# Tuning a nanobody against ribosomal protein bS20

The target is bS20, a protein of the bacterial small ribosomal subunit. The site is a helical surface rich in lysine and arginine, interspersed with nonpolar, polar and acidic residues.

Target sequence: MANHKNALKKIRQDKKRNERNKSVRTRYRNLIKAVRVAVDGGDSAQAKEALKAAAPYLQRAASKGVIHANKAARHISRLTKQVEAMEG

Starting nanobody (VHH) sequence: EVQLVESGGGVVQPGGSLRLSCAASGFTFSTYIMSWVRQAPGKGPEWVSSITRSGTWTLYADSVKGRFTISRDNSKNTLYLQMNSLRPEDTALYYCAKESRDGDGFDRSSQGTLVTVSS

All structures and binding effects here are computed predictions, not measurements. Each candidate is built on the incumbent, the best design so far, and replaces it only if it ranks higher. Substitutions are always in the binder, and numbering is sequential along each chain.

## Candidate 1

The prediction for Leu59Lys + Asp102Ser + Gly103Val is much weaker binding than the starting design's. Binder Leu59 originally rests against target Leu51 and Lys52, while positions 102 and 103 only graze the site. Lysine may suit that nonpolar and positive neighborhood poorly, but the candidate has no reliable pose in which to check this.

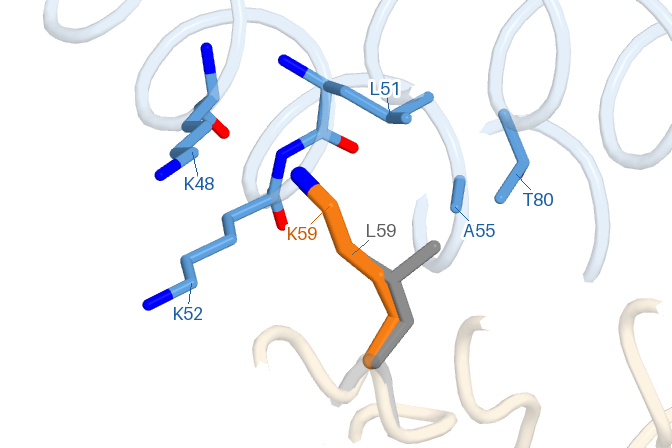
Leu59Lys is overlaid on the earlier pose, with the old side chain gray, the new one orange and target residues, including Leu51 and Lys52, blue. In every panel, a dashed line is a polar contact in that particular model; some don't hold up in repeat predictions, and the text doesn't count them.

## Candidate 2

Introduced into the binder, Ile33Gly + Phe106Ile severely compromises predicted affinity. In the incumbent, Ile33 lies against target Thr80 and Lys81, and Phe106 against target Ser77. Both substitutions shrink a packing side chain, which may explain why no dependable complex emerges.

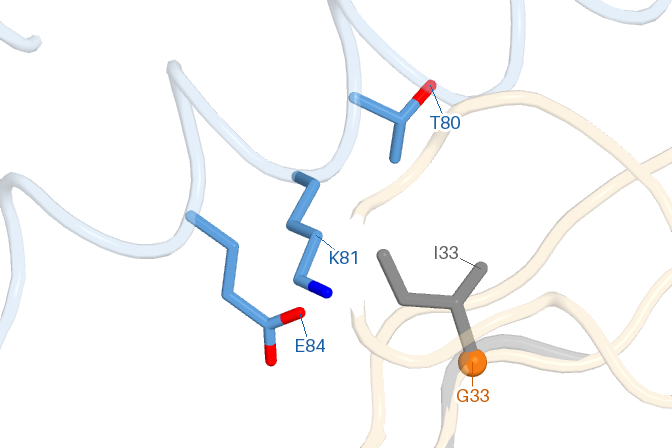
Ile33Gly is overlaid on the earlier pose near target Thr80, Lys81 and Glu84.

## Candidate 3

For binding to bS20, Asp102Trp + Gly103Trp + Asp104Glu is predicted to be highly detrimental. The incumbent's Asp104 forms a salt bridge with target Arg78. Lengthening it while adding two bulky rings could crowd the loop, although the new arrangement is uncertain.

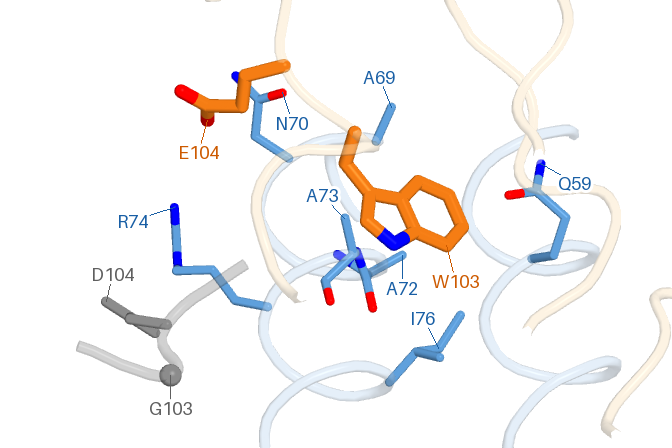
Gly103Trp + Asp104Glu is overlaid on the earlier pose near target Ala73, Arg74 and Ile76.

## Candidate 4

Thr52Ser + Asp104Lys is expected to weaken binding greatly. Binder Thr52, which contacts target Glu84, loses a methyl group, and position 104 turns positive beside target Arg74 and Arg78. Repulsion is plausible, but no trustworthy pose confirms it.

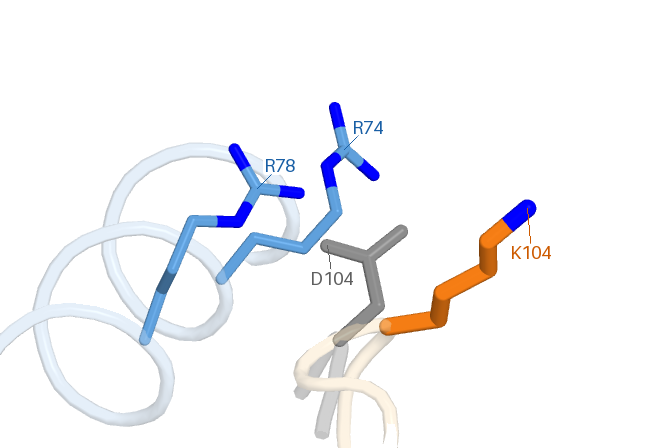
Asp104Lys is overlaid on the earlier pose near target Arg74 and Arg78.

## Candidate 5

With Trp57Leu, modelled binding improves. Tryptophan lies against target Lys48, Leu51 and Val83, whereas leucine only brushes target Leu51, Lys52 and Val83. Binder Thr56, however, gains a hydrogen bond to target Glu87, so the smaller side chain may let the loop settle more favorably. This candidate becomes the incumbent.

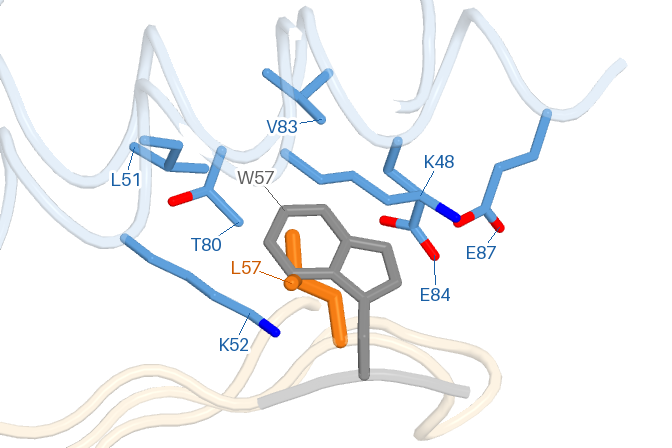
Trp57Leu is shown with target Lys48, Leu51, Lys52, Val83 and Glu87.

## Candidate 6

Introducing Asp104Asn roughly conserves predicted affinity. The neutral amide still rests on target Arg74 but gives up salt bridges to target Arg74 and Arg78. These apparently add little here, perhaps because pairing charges also costs them contact with water. The incumbent keeps Asp104.

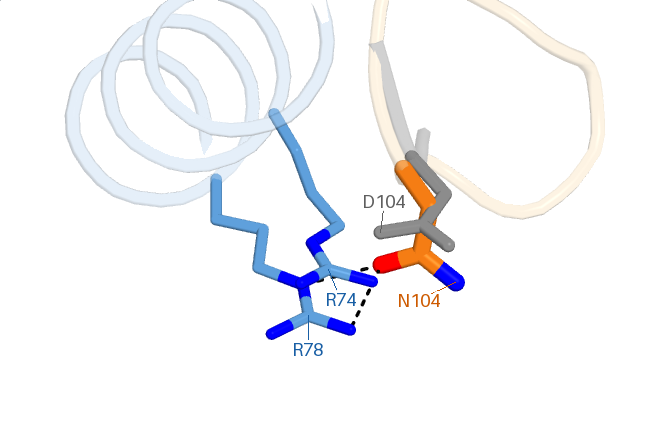
Asp104Asn is shown with target Arg74 and Arg78.

## Candidate 7

For computed binding, Thr56Leu + Leu57Phe + Asp102Ser is strongly detrimental. Leucine lacks the hydroxyl that lets binder Thr56 hydrogen-bond to target Glu87. That is one possible cost, but the three effects cannot be separated, and the binder's placement is unresolved.

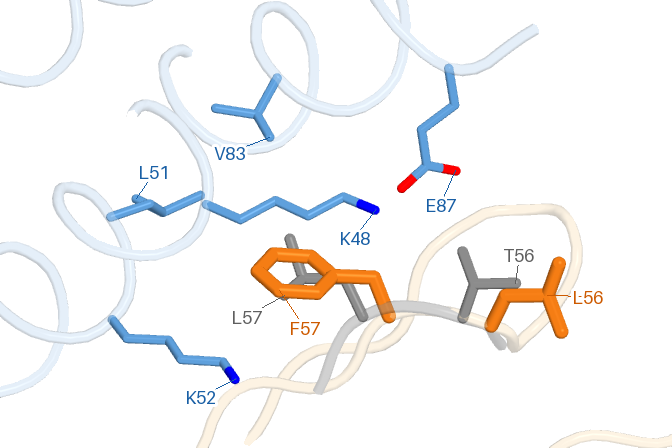
Thr56Leu + Leu57Phe is shown with target Leu51, Val83 and Glu87.

## Candidate 8

The expectation is that Leu57Phe + Asp102Ser + Asp104Gly strengthens binding. Binder Phe57 replaces leucine's glancing contacts with packing against target Lys48, Leu51 and Lys52; an aromatic ring can lie along the hydrocarbon stems of lysines. Position 102 still has no lasting contact.

Binder Gly104 forfeits the aspartate's salt bridges, while the Gly103 backbone gains a hydrogen bond to target Arg78. Binder Thr56 loses its bond to target Glu87, and Leu59 its contact with target Thr80. The gains seem to outweigh the losses, and all three substitutions are carried forward.

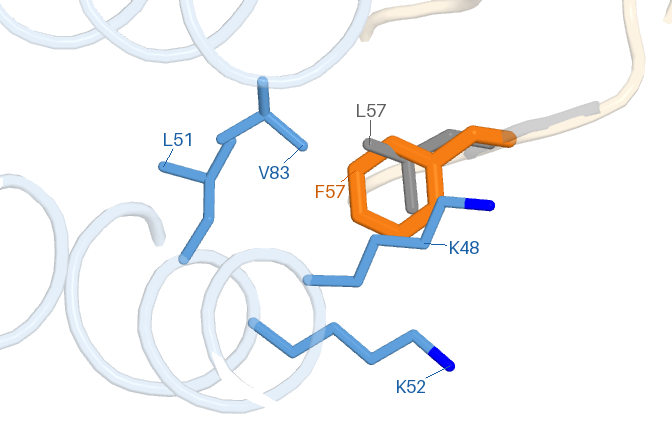
Leu57Phe is shown with target Lys48, Leu51, Lys52 and Val83.

## Candidate 9

The prediction for Arg53Lys + Gly104Asp + Gly105Tyr is weaker binding. Binder Lys53 keeps the backbone bond to target Glu84 but not the salt bridge, and Asp104 finds no stable partner. Binder Tyr105 leans on target Ala73 and Ser77, but the loop's backbone bonds to target Ser77 and Arg78 disappear, and Phe106 moves to target Asn70. New packing apparently fails to repay the lost polar contacts.

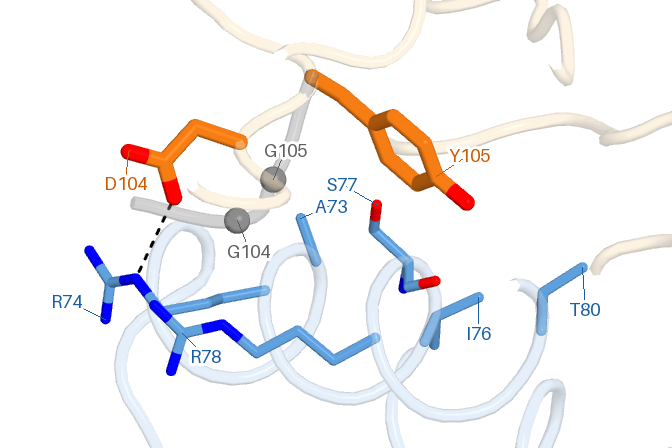
Gly104Asp + Gly105Tyr is shown with target Ala73, Arg74, Ser77 and Arg78.

## Candidate 10

Placed in the incumbent, Gly104Glu lowers predicted affinity. Glycine lightly contacts target Arg74, Ser77 and Arg78, whereas glutamate skims only Arg74 and forms no salt bridge. Opposite charge alone seems insufficient without suitable geometry.

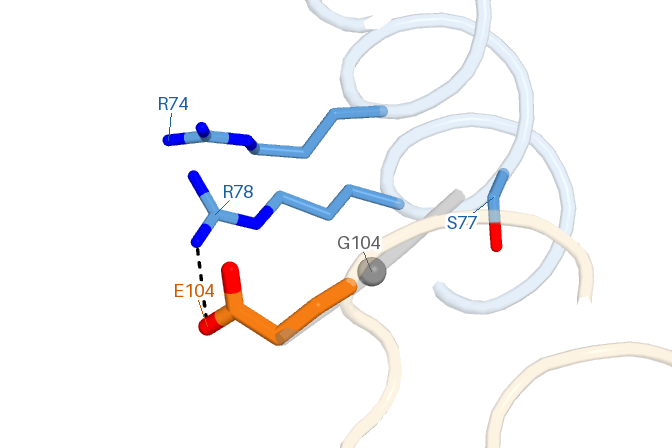
Gly104Glu is shown with target Arg74, Ser77 and Arg78.

## Candidate 11

For modelled binding, Glu99Gln is about neutral. It trades a salt bridge with target Lys81 for hydrogen bonds to the backbone and side chain of target Ser77, and binder Ile33 gains contact with target Glu84. The exchange appears even, and the incumbent stands.

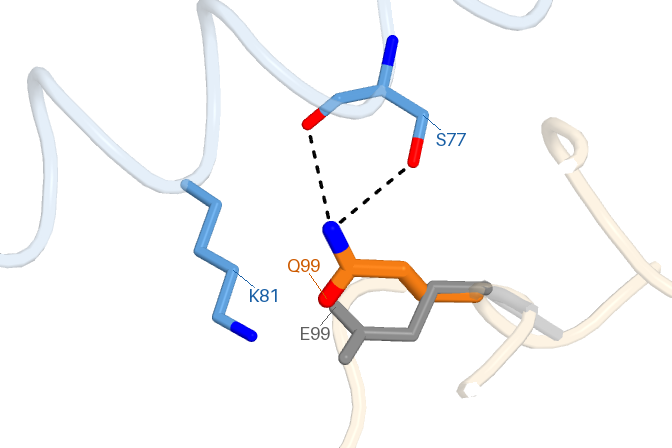
Glu99Gln is shown with target Ser77 and Lys81.

## Candidate 12

Ser54Tyr + Gly105Asn is expected to weaken binding sharply. In the incumbent, Ser54 grazes target Glu84, and the Gly105 backbone bonds to target Ser77. Either larger side chain might obstruct that approach, but no convincing pose is available to tell.

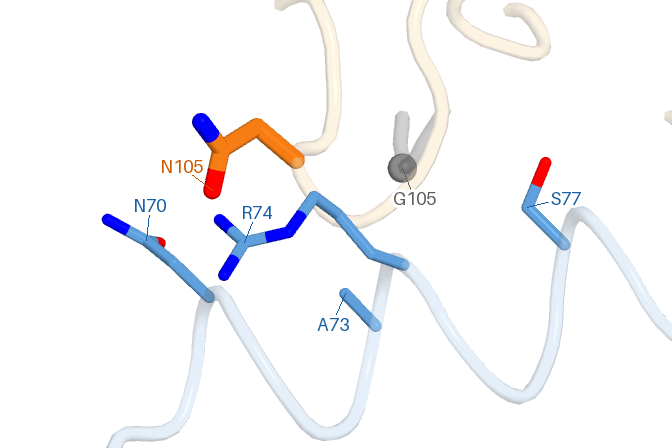
Gly105Asn is overlaid on the earlier pose near target Ala73, Arg74 and Ser77.

## Candidate 13

With Gly105Tyr alone, computed binding weakens. Tyrosine reaches target Ala73, but the loop loses its backbone bonds to target Ser77 and Arg78, and binder Phe106 leaves target Ser77. These losses echo candidate 9 and suggest that glycine lets the loop lie close to the helix.

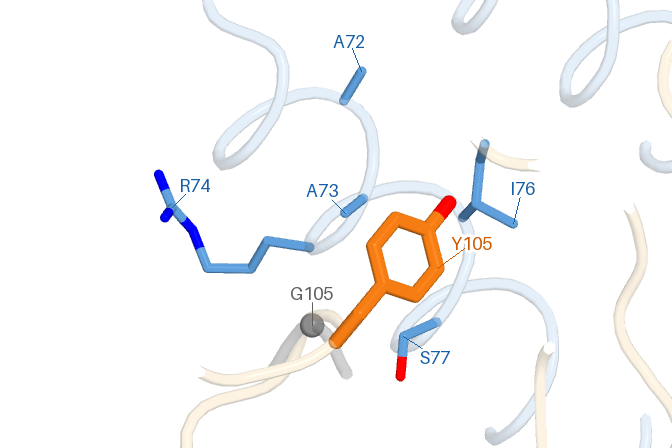
Gly105Tyr is shown with target Ala73, Ile76 and Ser77.

## Candidate 14

Introducing Phe57Arg greatly reduces predicted affinity. The ring that covers target Lys48, Leu51 and Lys52 gives way to a positive side chain. The resulting pose is unreliable, but lost packing and repulsion from the lysines are reasonable suspects.

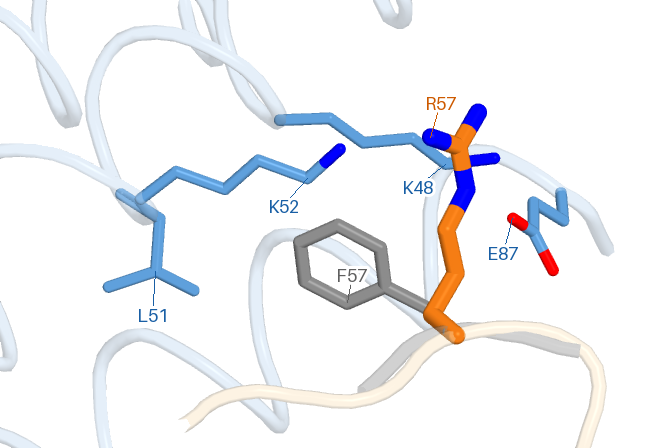
Phe57Arg is overlaid on the earlier pose near target Lys48, Leu51 and Lys52.

## Candidate 15

For binding to the target, Gly103Trp is computed to be very detrimental. The pose shifts, with tryptophan lying on target Ala73 and Ile76 and the backbone bond to target Arg78 gone. Binder Gly105 and Phe106 both lose their contacts with target Ser77. The original fit probably has no room for the ring.

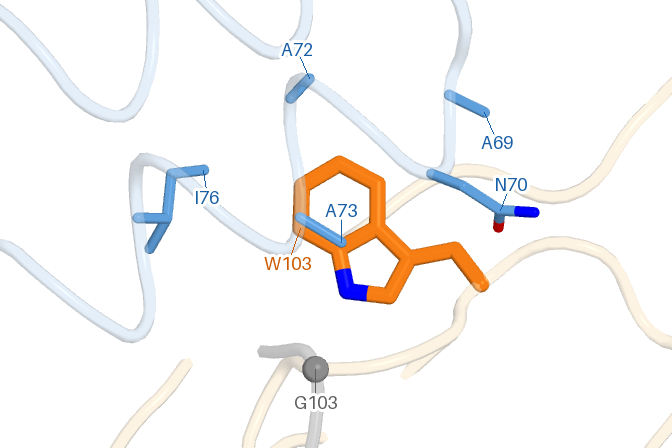
Gly103Trp is shown near target Ala73 and Ile76, with the old binder overlaid on the new pose.

## Candidate 16

The expectation is that Leu59Phe + Phe106Tyr weakens binding severely. The incumbent's Leu59 fits against target Leu51, Lys52 and Ala55, and its Phe106 against target Ser77. Either spot may resist enlargement, though no settled pose shows which.

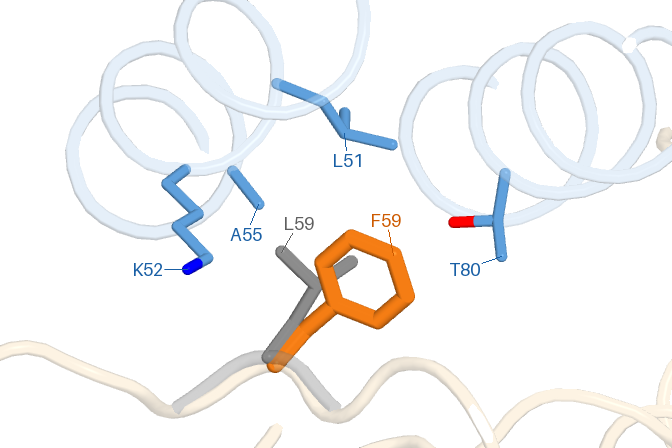
Leu59Phe is overlaid on the earlier pose near target Leu51, Lys52 and Ala55.

## Candidate 17

The prediction for Ser50Tyr + Arg101Gly + Gly103Asp is far weaker binding. Removing binder Arg101 might ease repulsion from target Lys81, but bulk is added at position 50, beside target Ile76, and at position 103, whose backbone bonds to target Arg78. Without a credible pose, the cause remains open.

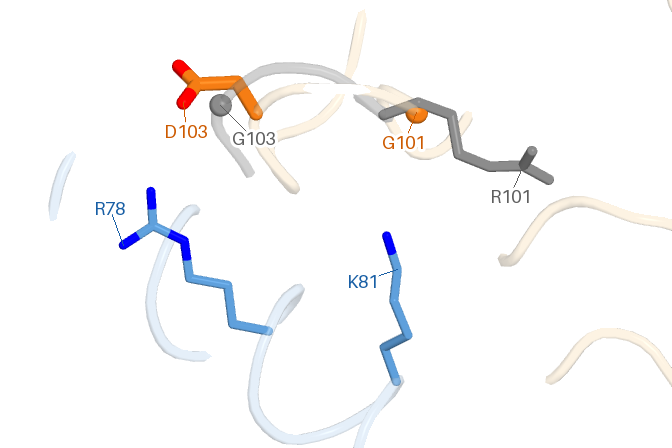
Arg101Gly + Gly103Asp is overlaid on the earlier pose near target Arg78 and Lys81.

## Candidate 18

Introduced together, Arg53His + Phe57Asp badly compromises modelled affinity. Histidine is unlikely to sustain arginine's salt bridge to target Glu84, and aspartate lacks the ring that covers target Leu51 and the neighboring lysines. Both losses could matter, but the complex is too uncertain to say.

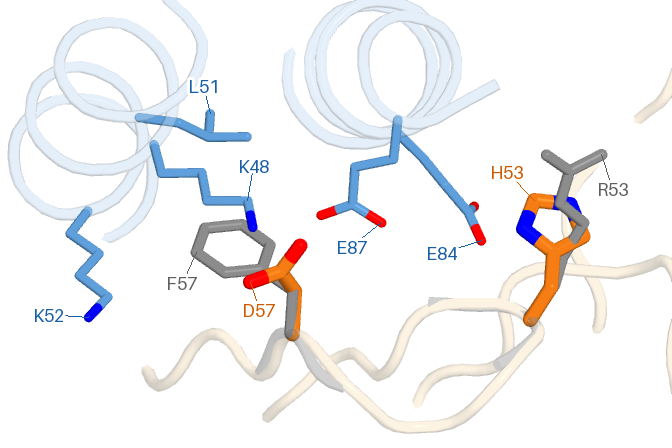
Arg53His + Phe57Asp is overlaid on the earlier pose near target Lys48, Leu51, Lys52 and Glu84.

## Candidate 19

For predicted binding, Glu99Gln + Gly104Asp is beneficial. Binder Gln99 again exchanges the salt bridge with target Lys81 for hydrogen bonds to target Ser77, while Asp104 rests on target Arg74 and pairs with target Arg78. The binder's Gly103 backbone switches from target Arg78 to Ser77, and its Ile33 reaches target Glu84. Since Glu99Gln alone is about neutral, aspartate appears to supply the gain in this setting. Both substitutions are kept.

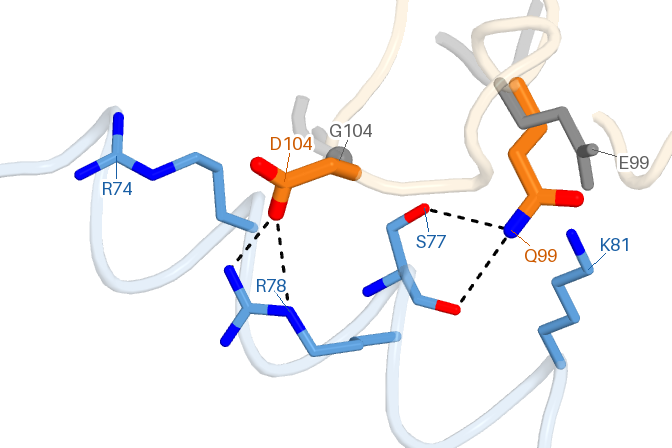
Glu99Gln + Gly104Asp is shown with target Arg74, Ser77, Arg78 and Lys81.

## What bS20 wants from a binder

Candidate 19 is the best overall. It differs from the start by Trp57Phe + Glu99Gln + Asp102Ser, with far better predicted binding and a confidently modelled interface.

Final sequence: EVQLVESGGGVVQPGGSLRLSCAASGFTFSTYIMSWVRQAPGKGPEWVSSITRSGTFTLYADSVKGRFTISRDNSKNTLYLQMNSLRPEDTALYYCAKQSRSGDGFDRSSQGTLVTVSS

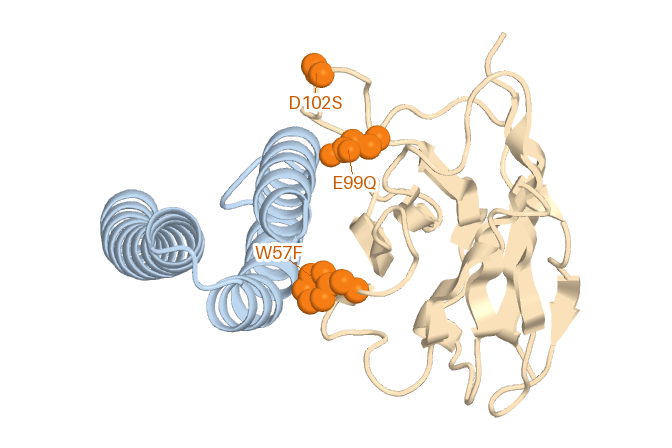
The final complex shows the target in pale blue and the binder in pale orange, with side chains that differ from the start as orange spheres.

The predictions favor nonpolar packing along the target stretch from Lys48 to Ala55, supplied by binder Phe57 and Leu59. Beside them, binder Trp47 covers target Ala55, Gln59 and Ile76, and binder Asp62 pairs with target Arg60, although neither is varied. Around target Glu84, the favored design keeps binder Ile33 and Thr52 for packing and Arg53 for a salt bridge.

At target Ser77, the predictions favor a close-fitting binder loop: glycines at 103 and 105 for backbone hydrogen bonds, Phe106 for packing, and an amide at 99 when accompanied by Asp104. That short acid suits target Arg74 and Arg78, but its value depends on context, since asparagine and glycine are tolerated in earlier backgrounds.

The predictions argue against large rings at binder positions 103 and 105, glutamate at 104 and arginine at 57. Lysine at 59 or 104 and changes to binder Ile33, Arg53 or Phe106 also warrant caution, although that evidence comes only from combined substitutions.